The target is an amine oxidase from Streptosporangiaceae.

Target sequence: MSDATAADYAWLCDAWTDGVGTTVLYITFVRDLPPEDALRRIKVTPGISGESGVAAYAAEGGTVLAESGWATRYSSNMAEPLSLGTAVATVFADLNGADFTYKVNDQLITTFSLYSYRFREGKDPDRLLADVRDLGLYPDDDGFSEDPIPSALALASRATGVHLSRARYARPTLTGSTDHLHTTW

Starting minibinder sequence: LKMITHLVQWLIKNGLMTIEQIEKMMKEVKEAQKMMDDKGVDSKEEKETYIQLANLYYILYKELKKRRAQQ

A model of the two together, with the target as the first chain:
């Protein structure tokens, strides 16, 4: 729970890291909701294939979503907010950067760049400060985290109480298309 | 700045940066961040630029660490 570490999630980061060390991932931890309910909130029909997709994994304490197209990051075309009545933490990384976002009951609690926590924003930007420091995401000096993405995945796990094991990741519980969530042009 | 970061990633991926070039660029990025800190980082645009510099530094640091581990 609050003792998740970067080592506990290094394998998930590796799953989205290519052979030259580039990580591109979008992983969302959803407290309490089972996979079918999480997908229903984002209007994903299980079993439908598309150019972009999401895999939903049944995890201890909730669901983990892994997307290949970041559609839920930018879309408002959903049945309801994923975090309504619960908590959601998202880790995003691409070629331009990486960030962490934590929402509770459709309220943005905290969000920050994995490379500059000092510019954190939200309704309660320091809600997770103790865990952020414990995981090395806010070093005391001008340094930076050695493993920011695995640390952020551990932070998401701590914040939501959701834990995904490697064994459960081997086969997603449900998959579907996110093509309907892309904004035009 | 994003264009520079993408160019650097491409150069690293293709083996076209030396250790000396990586170290030099890391210094330049830190000097740029210091100049920004001296002036103050307050606007959204300034924060985004600072974060982009931090991202570039991390990319360079990872490659330098990888090469030193291969020695």
């Amino acid at each position: 729970m609050s003792d998740a570490t970067a080592a506990d999630y290094a394998w998930l980061c590796d799953a989205w890291t290519d052979g030259v060390g580039t990580t591109v991932l979008y992983i969302t931890f959803v407290r309490d909701l089972p996979p079918e309910d999480a997908l229903r909130r984002i209007k994903v029909t299980p079993g439908i294939s598309g150019e972009s997709g999401v895999a939903a994994y049944a995890a201890e304490g909730g669901t983990v979503l892994a997307e290949s197209g970041w559609a839920t990051r930018y879309s408002s075309n959903m049945a309801e907010p994923l975090s309504l009545g619960t908590a959601v933490a998202t880790v995003f990384a691409d070629l331009n950067g990486a960030d962490f976002t934590y929402k509770v009951n459709d309220q943005l609690i905290t969000t920050f760049s994995l490379y500059s926590y000092r510019f954190r924003e939200g309704k309660d930007p320091d809600r997770l400060l103790a865990d952020v420091r414990d995981l090395g995401l806010y070093p005391d000096d001008d340094g930076f985290s050695e493993d920011p993405i695995p640390s952020a995945l551990a932070l998401a796990s701590r914040a939501t109480g959701v834990h995904l094991s490697r064994a459960r990741y081997a086969r997603p519980t449900l998959t579907g298309s996110t093509d309907h969530l892309h904004t035009t042009w | 700045l994003k264009m520079i970061t993408h160019l650097v990633q491409w150069l690293i991926k293709n083996g076209l940066m030396t250790i000396e070039q990586i170290e030099k660029m890391m210094k330049e990025v830190k000097e740029a961040q210091k100049m920004m800190d001296d002036k103050g980082v307050d606007s959204k645009e300034e924060k985004e630029t600072y974060i982009q510099l931090a991202n570039l530094y991390y990319i360079l640091y990872k490659e330098l660490k990888k090469r030193r581990a291969q020695q």

All structures here are computed rather than measured, as is every judgment of whether a change helps, harms or preserves binding.

## Trial 1: N55Y

N55Y, in the binder's third helix, is predicted to strengthen binding greatly. Asn55 hydrogen-bonds to the backbone of target Asn96 and rests against target Tyr115. Tyrosine gives up that bond but keeps the Tyr115 contact and spreads across the target's Leu95, Asn96 and Gly97. Its broad ring probably covers surface that the small amide leaves open. This design becomes the baseline.

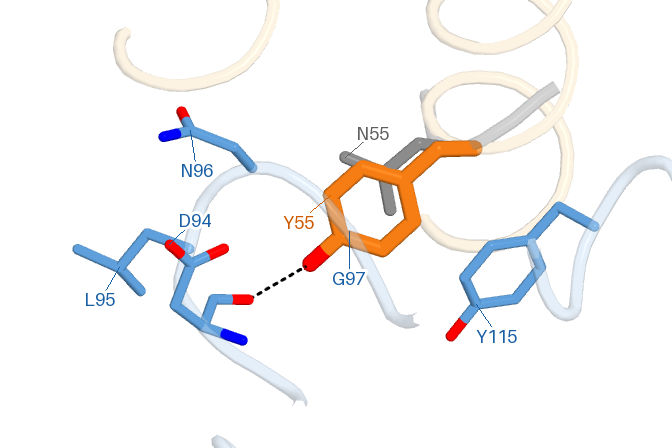
N55Y, with the old side chain gray, the new one orange, and target Asp94, Leu95, Asn96, Gly97 and Tyr115 blue. Dashes in these pictures mark polar contacts in a single prediction; the text goes by what most predictions agree on, which may be fewer bonds.

## Trial 2: Q9M

In the first helix, Q9M is predicted to improve binding. Glutamine hydrogen-bonds to the backbone of target Leu95, whereas methionine only grazes that residue. Binder Tyr55 now bonds to the Leu95 backbone instead, so the benefit may be indirect. The baseline now carries N55Y and Q9M.

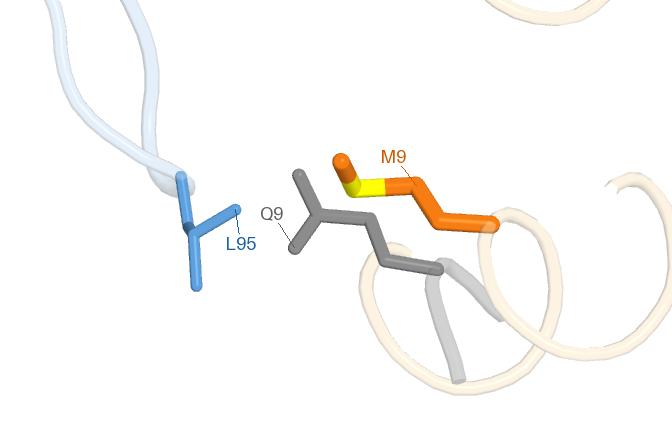
Q9M beside target Leu95.

## Trial 3: Y55L

The calculation strongly disfavors Y55L. Leucine still touches target Asn96 and Tyr115, but loses contact with Leu95 and Gly97 and cannot hydrogen-bond to the Leu95 backbone. Hydrophobicity alone seems insufficient without the ring's reach, and Tyr55 stays.

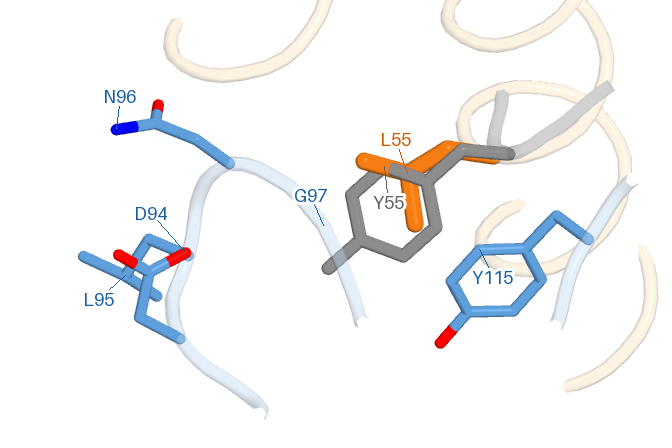
Y55L among target Leu95, Asn96, Gly97 and Tyr115.

## Trial 4: Y58I

Y58I, in the third helix, is predicted to weaken binding. Tyr58 lies against the target's Tyr115, Phe144 and Pro148 and hydrogen-bonds to the backbone of its Glu146. The shorter isoleucine retains the aromatic neighbors but loses Pro148 and the bond. A new salt bridge from binder Lys62 to target Asp147 apparently fails to compensate, and the baseline holds.

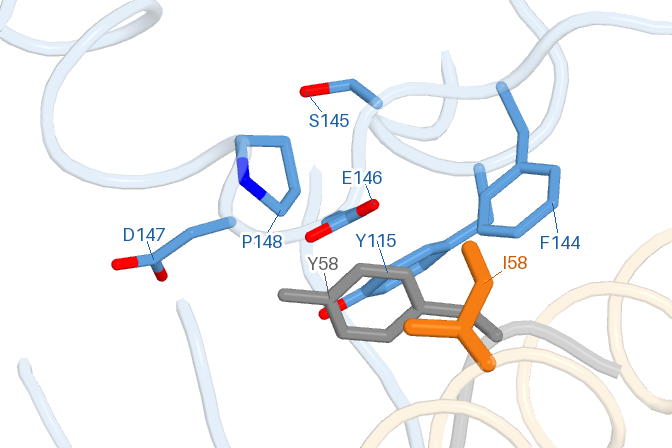
Y58I with target Tyr115, Phe144, Glu146, Asp147 and Pro148.

## Trial 5: H6N

For H6N, in the first helix, the predicted effect is negative. His6 leans on target Leu95 and hydrogen-bonds both to its backbone and to target Asn96. Asparagine is also polar, yet only brushes these residues, probably because it is too short. His6 is kept.

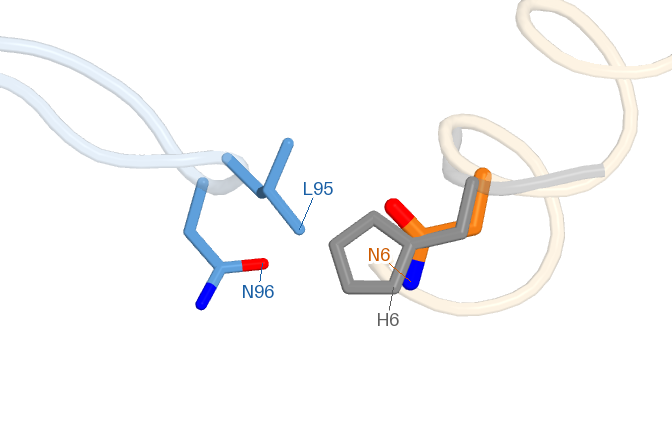
H6N next to target Leu95 and Asn96.

## Trial 6: Y58H

Y58H is predicted to destabilize the complex. Histidine touches target Tyr115, Glu146 and Pro148, but lacks tyrosine's contact with Phe144 and its bond to the Glu146 backbone. Like isoleucine, it reproduces only part of what tyrosine does, suggesting that the site suits a large ring tipped with a hydroxyl. Tyr58 remains.

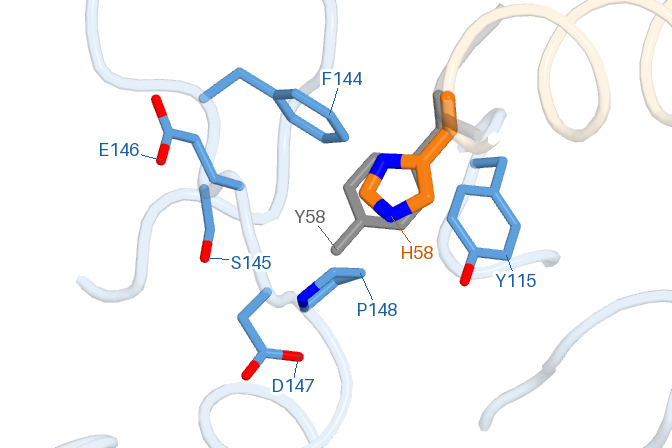
Y58H with target Tyr115, Phe144, Glu146 and Pro148.

## Trial 7: Y50E

The third-helix substitution Y50E is predicted to impair binding. Tyr50 hydrogen-bonds to target Arg118 and sits against target Phe119, while glutamate keeps only the latter contact. An acid might be expected to pair with the arginine, but no salt bridge appears, perhaps because the geometry is unsuitable. The baseline is unchanged.

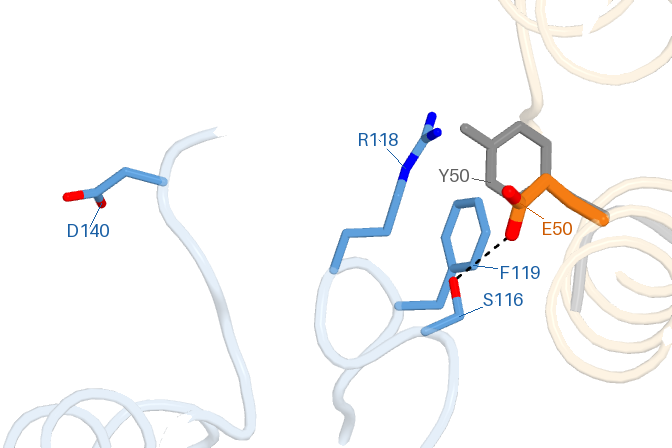
Y50E near target Ser116, Arg118, Phe119 and Asp140.

## Trial 8: V41F

V41F, in the loop between the binder's second and third helices, is disfavored by the calculation. Both valine and phenylalanine touch target Phe119, so the larger ring finds no new partner. The contacts do not explain the decline, and Val41 stays.

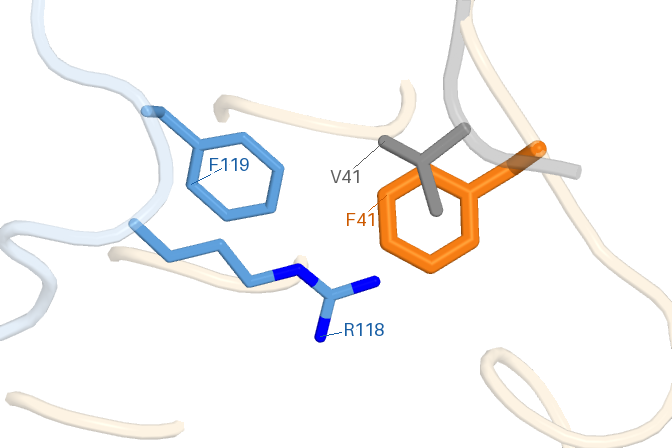
V41F beside target Arg118 and Phe119.

## Trial 9: K47W

The predicted effect of K47W, early in the third helix, is negative. Tryptophan keeps lysine's contact with target Phe119 and also reaches target Glu121, which gains a salt bridge to binder Lys44. Farther away, binder Tyr58 loses its bond to the backbone of target Glu146, while binder Tyr61 gains contacts with that glutamate. These mixed changes offer no clear cause, and the substitution is dropped.

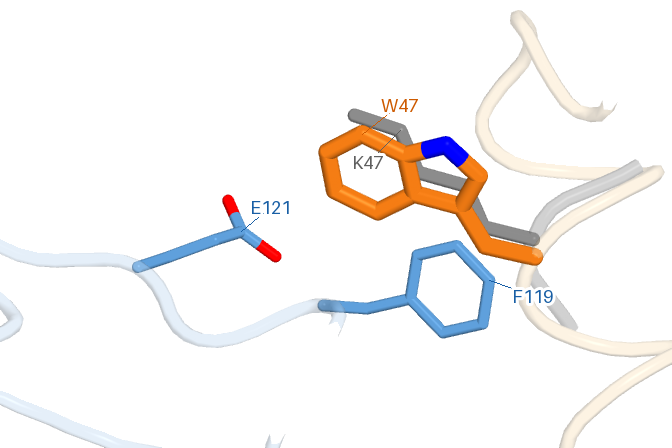
K47W with target Phe119 and Glu121.

## Trial 10: Y61R

Later in the third helix, Y61R is predicted to weaken binding. Tyr61 rests on target Phe144, and arginine trades this for a salt bridge with target Glu146. Binder Tyr58 also loses its bond to the Glu146 backbone. A charge pair competing with water may be worth less than the interactions it displaces. Tyr61 is retained.

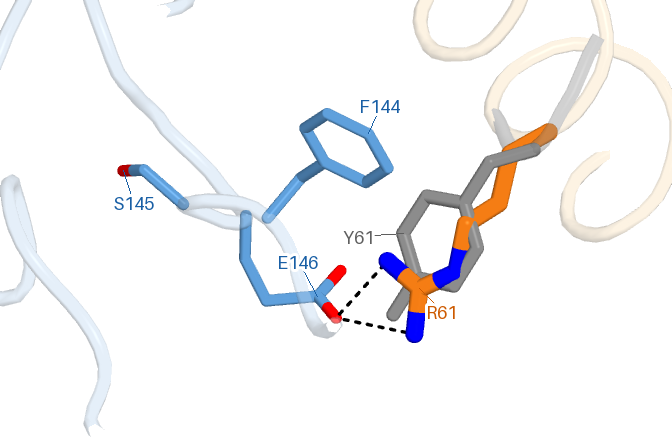
Y61R alongside target Phe144, Ser145 and Glu146.

## Trial 11: Q52I

The calculation disfavors Q52I, also in the third helix. Gln52 only skims target Asn96, and isoleucine makes no lasting contact with the target. The cost may arise a turn away, where binder Tyr55 loses its hydrogen bond to the backbone of target Leu95. The baseline keeps Gln52.

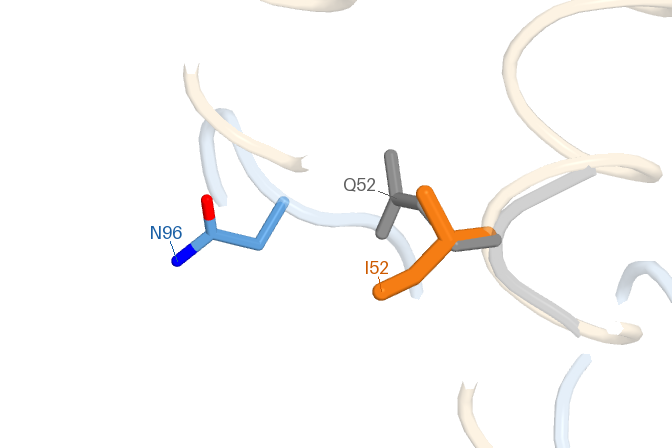
Q52I near target Asn96.

## Trial 12: D37Y

D37Y, in the second helix, is predicted to destabilize the complex. Asp37 forms a salt bridge with target Arg118. Tyrosine lies against the arginine but cannot complement its charge, a likely reason for the decline, although binder Tyr58 and Lys65 also lose some contact with target Glu146. Asp37 stays.

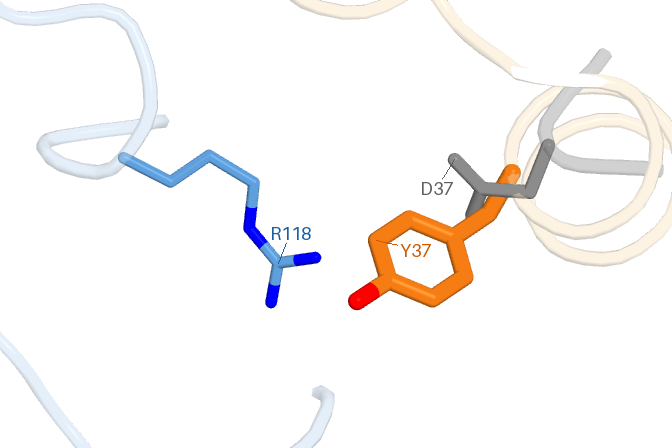
D37Y beside target Arg118.

## Trial 13: K65P

Near the end of the third helix, K65P is predicted to impair binding. Lys65 lies along target Glu146 and forms a salt bridge with it, whereas proline has no steady partner. Lacking a backbone NH, proline may also distort the helix, which would fit the loss of the hydrogen bonds from binder Tyr55 and Tyr58 to the target backbone. The substitution is discarded.

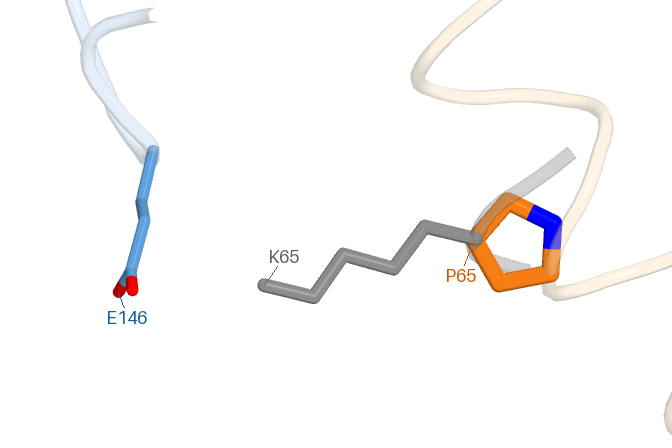
K65P with target Glu146.

## Trial 14: Y55T

Y55T has a strongly negative predicted effect. Threonine touches only target Tyr115, giving up tyrosine's hold on the Leu95 to Gly97 stretch, and binder Lys2 loses contact with target Asn96. As with leucine, the side chain seems too short to span the site, and a hydroxyl so near the helix does not replace tyrosine's. Tyr55 remains.

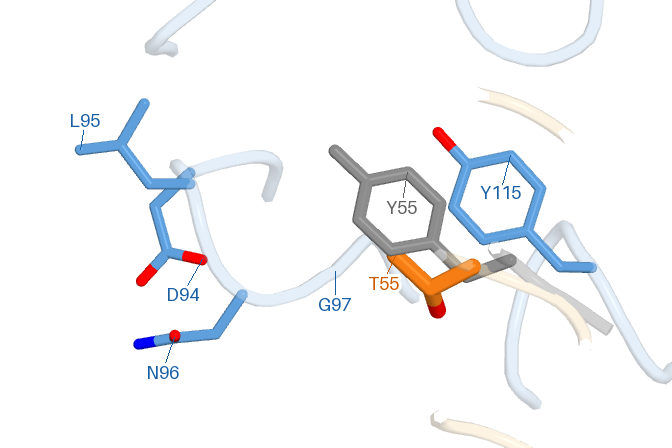
Y55T among target Leu95, Asn96, Gly97 and Tyr115.

## Trial 15: A54M

A54M, midway along the third helix, is predicted to weaken binding. Alanine and methionine both contact target Tyr115 alone. The longer side chain may crowd a snug spot, but the contacts do not establish a cause. Ala54 is kept.

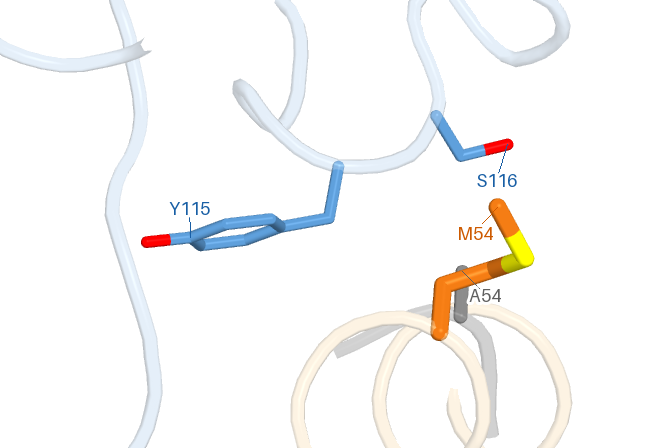
A54M next to target Tyr115 and Ser116.

## What the predictions favor

The best design carries N55Y and Q9M and is predicted to bind much more strongly than the starting minibinder, with a confidently modelled interface.

Final sequence: LKMITHLVMWLIKNGLMTIEQIEKMMKEVKEAQKMMDDKGVDSKEEKETYIQLAYLYYILYKELKKRRAQQ

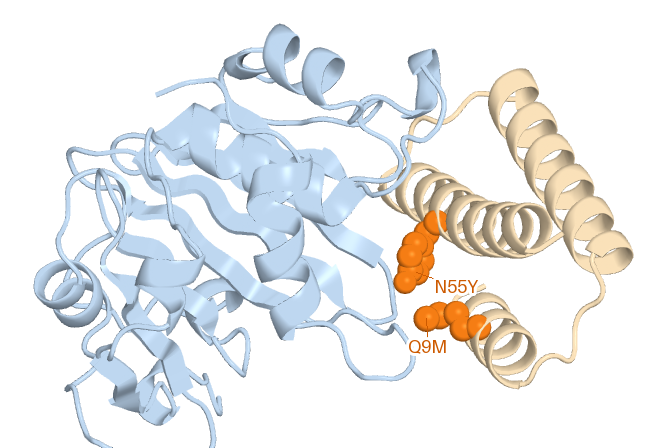
The final complex, with the target pale blue, the binder pale orange, and the side chains introduced by N55Y and Q9M as orange spheres.

The predictions favor a binder whose third helix presents a row of tyrosines. Position 55 matters most among those tried: tyrosine there spans the target's Leu95 to Gly97 stretch and Tyr115, while asparagine, leucine and threonine fare far worse. Binder Tyr58 fits against target Tyr115, Phe144 and Pro148, binder Tyr50 meets target Arg118 and Phe119, and binder Tyr61 covers target Phe144.

Around these rings, the calculation prefers complementary charges, with binder Asp37 facing target Arg118 and binder Lys65 facing target Glu146. In the first helix, it favors histidine at position 6 and methionine at position 9, both near target Leu95.

The predictions argue against shrinking the interface tyrosines or exchanging them for charged residues, adding bulk at binder positions 41, 47 and 54, replacing Gln52 with isoleucine, and putting proline at position 65.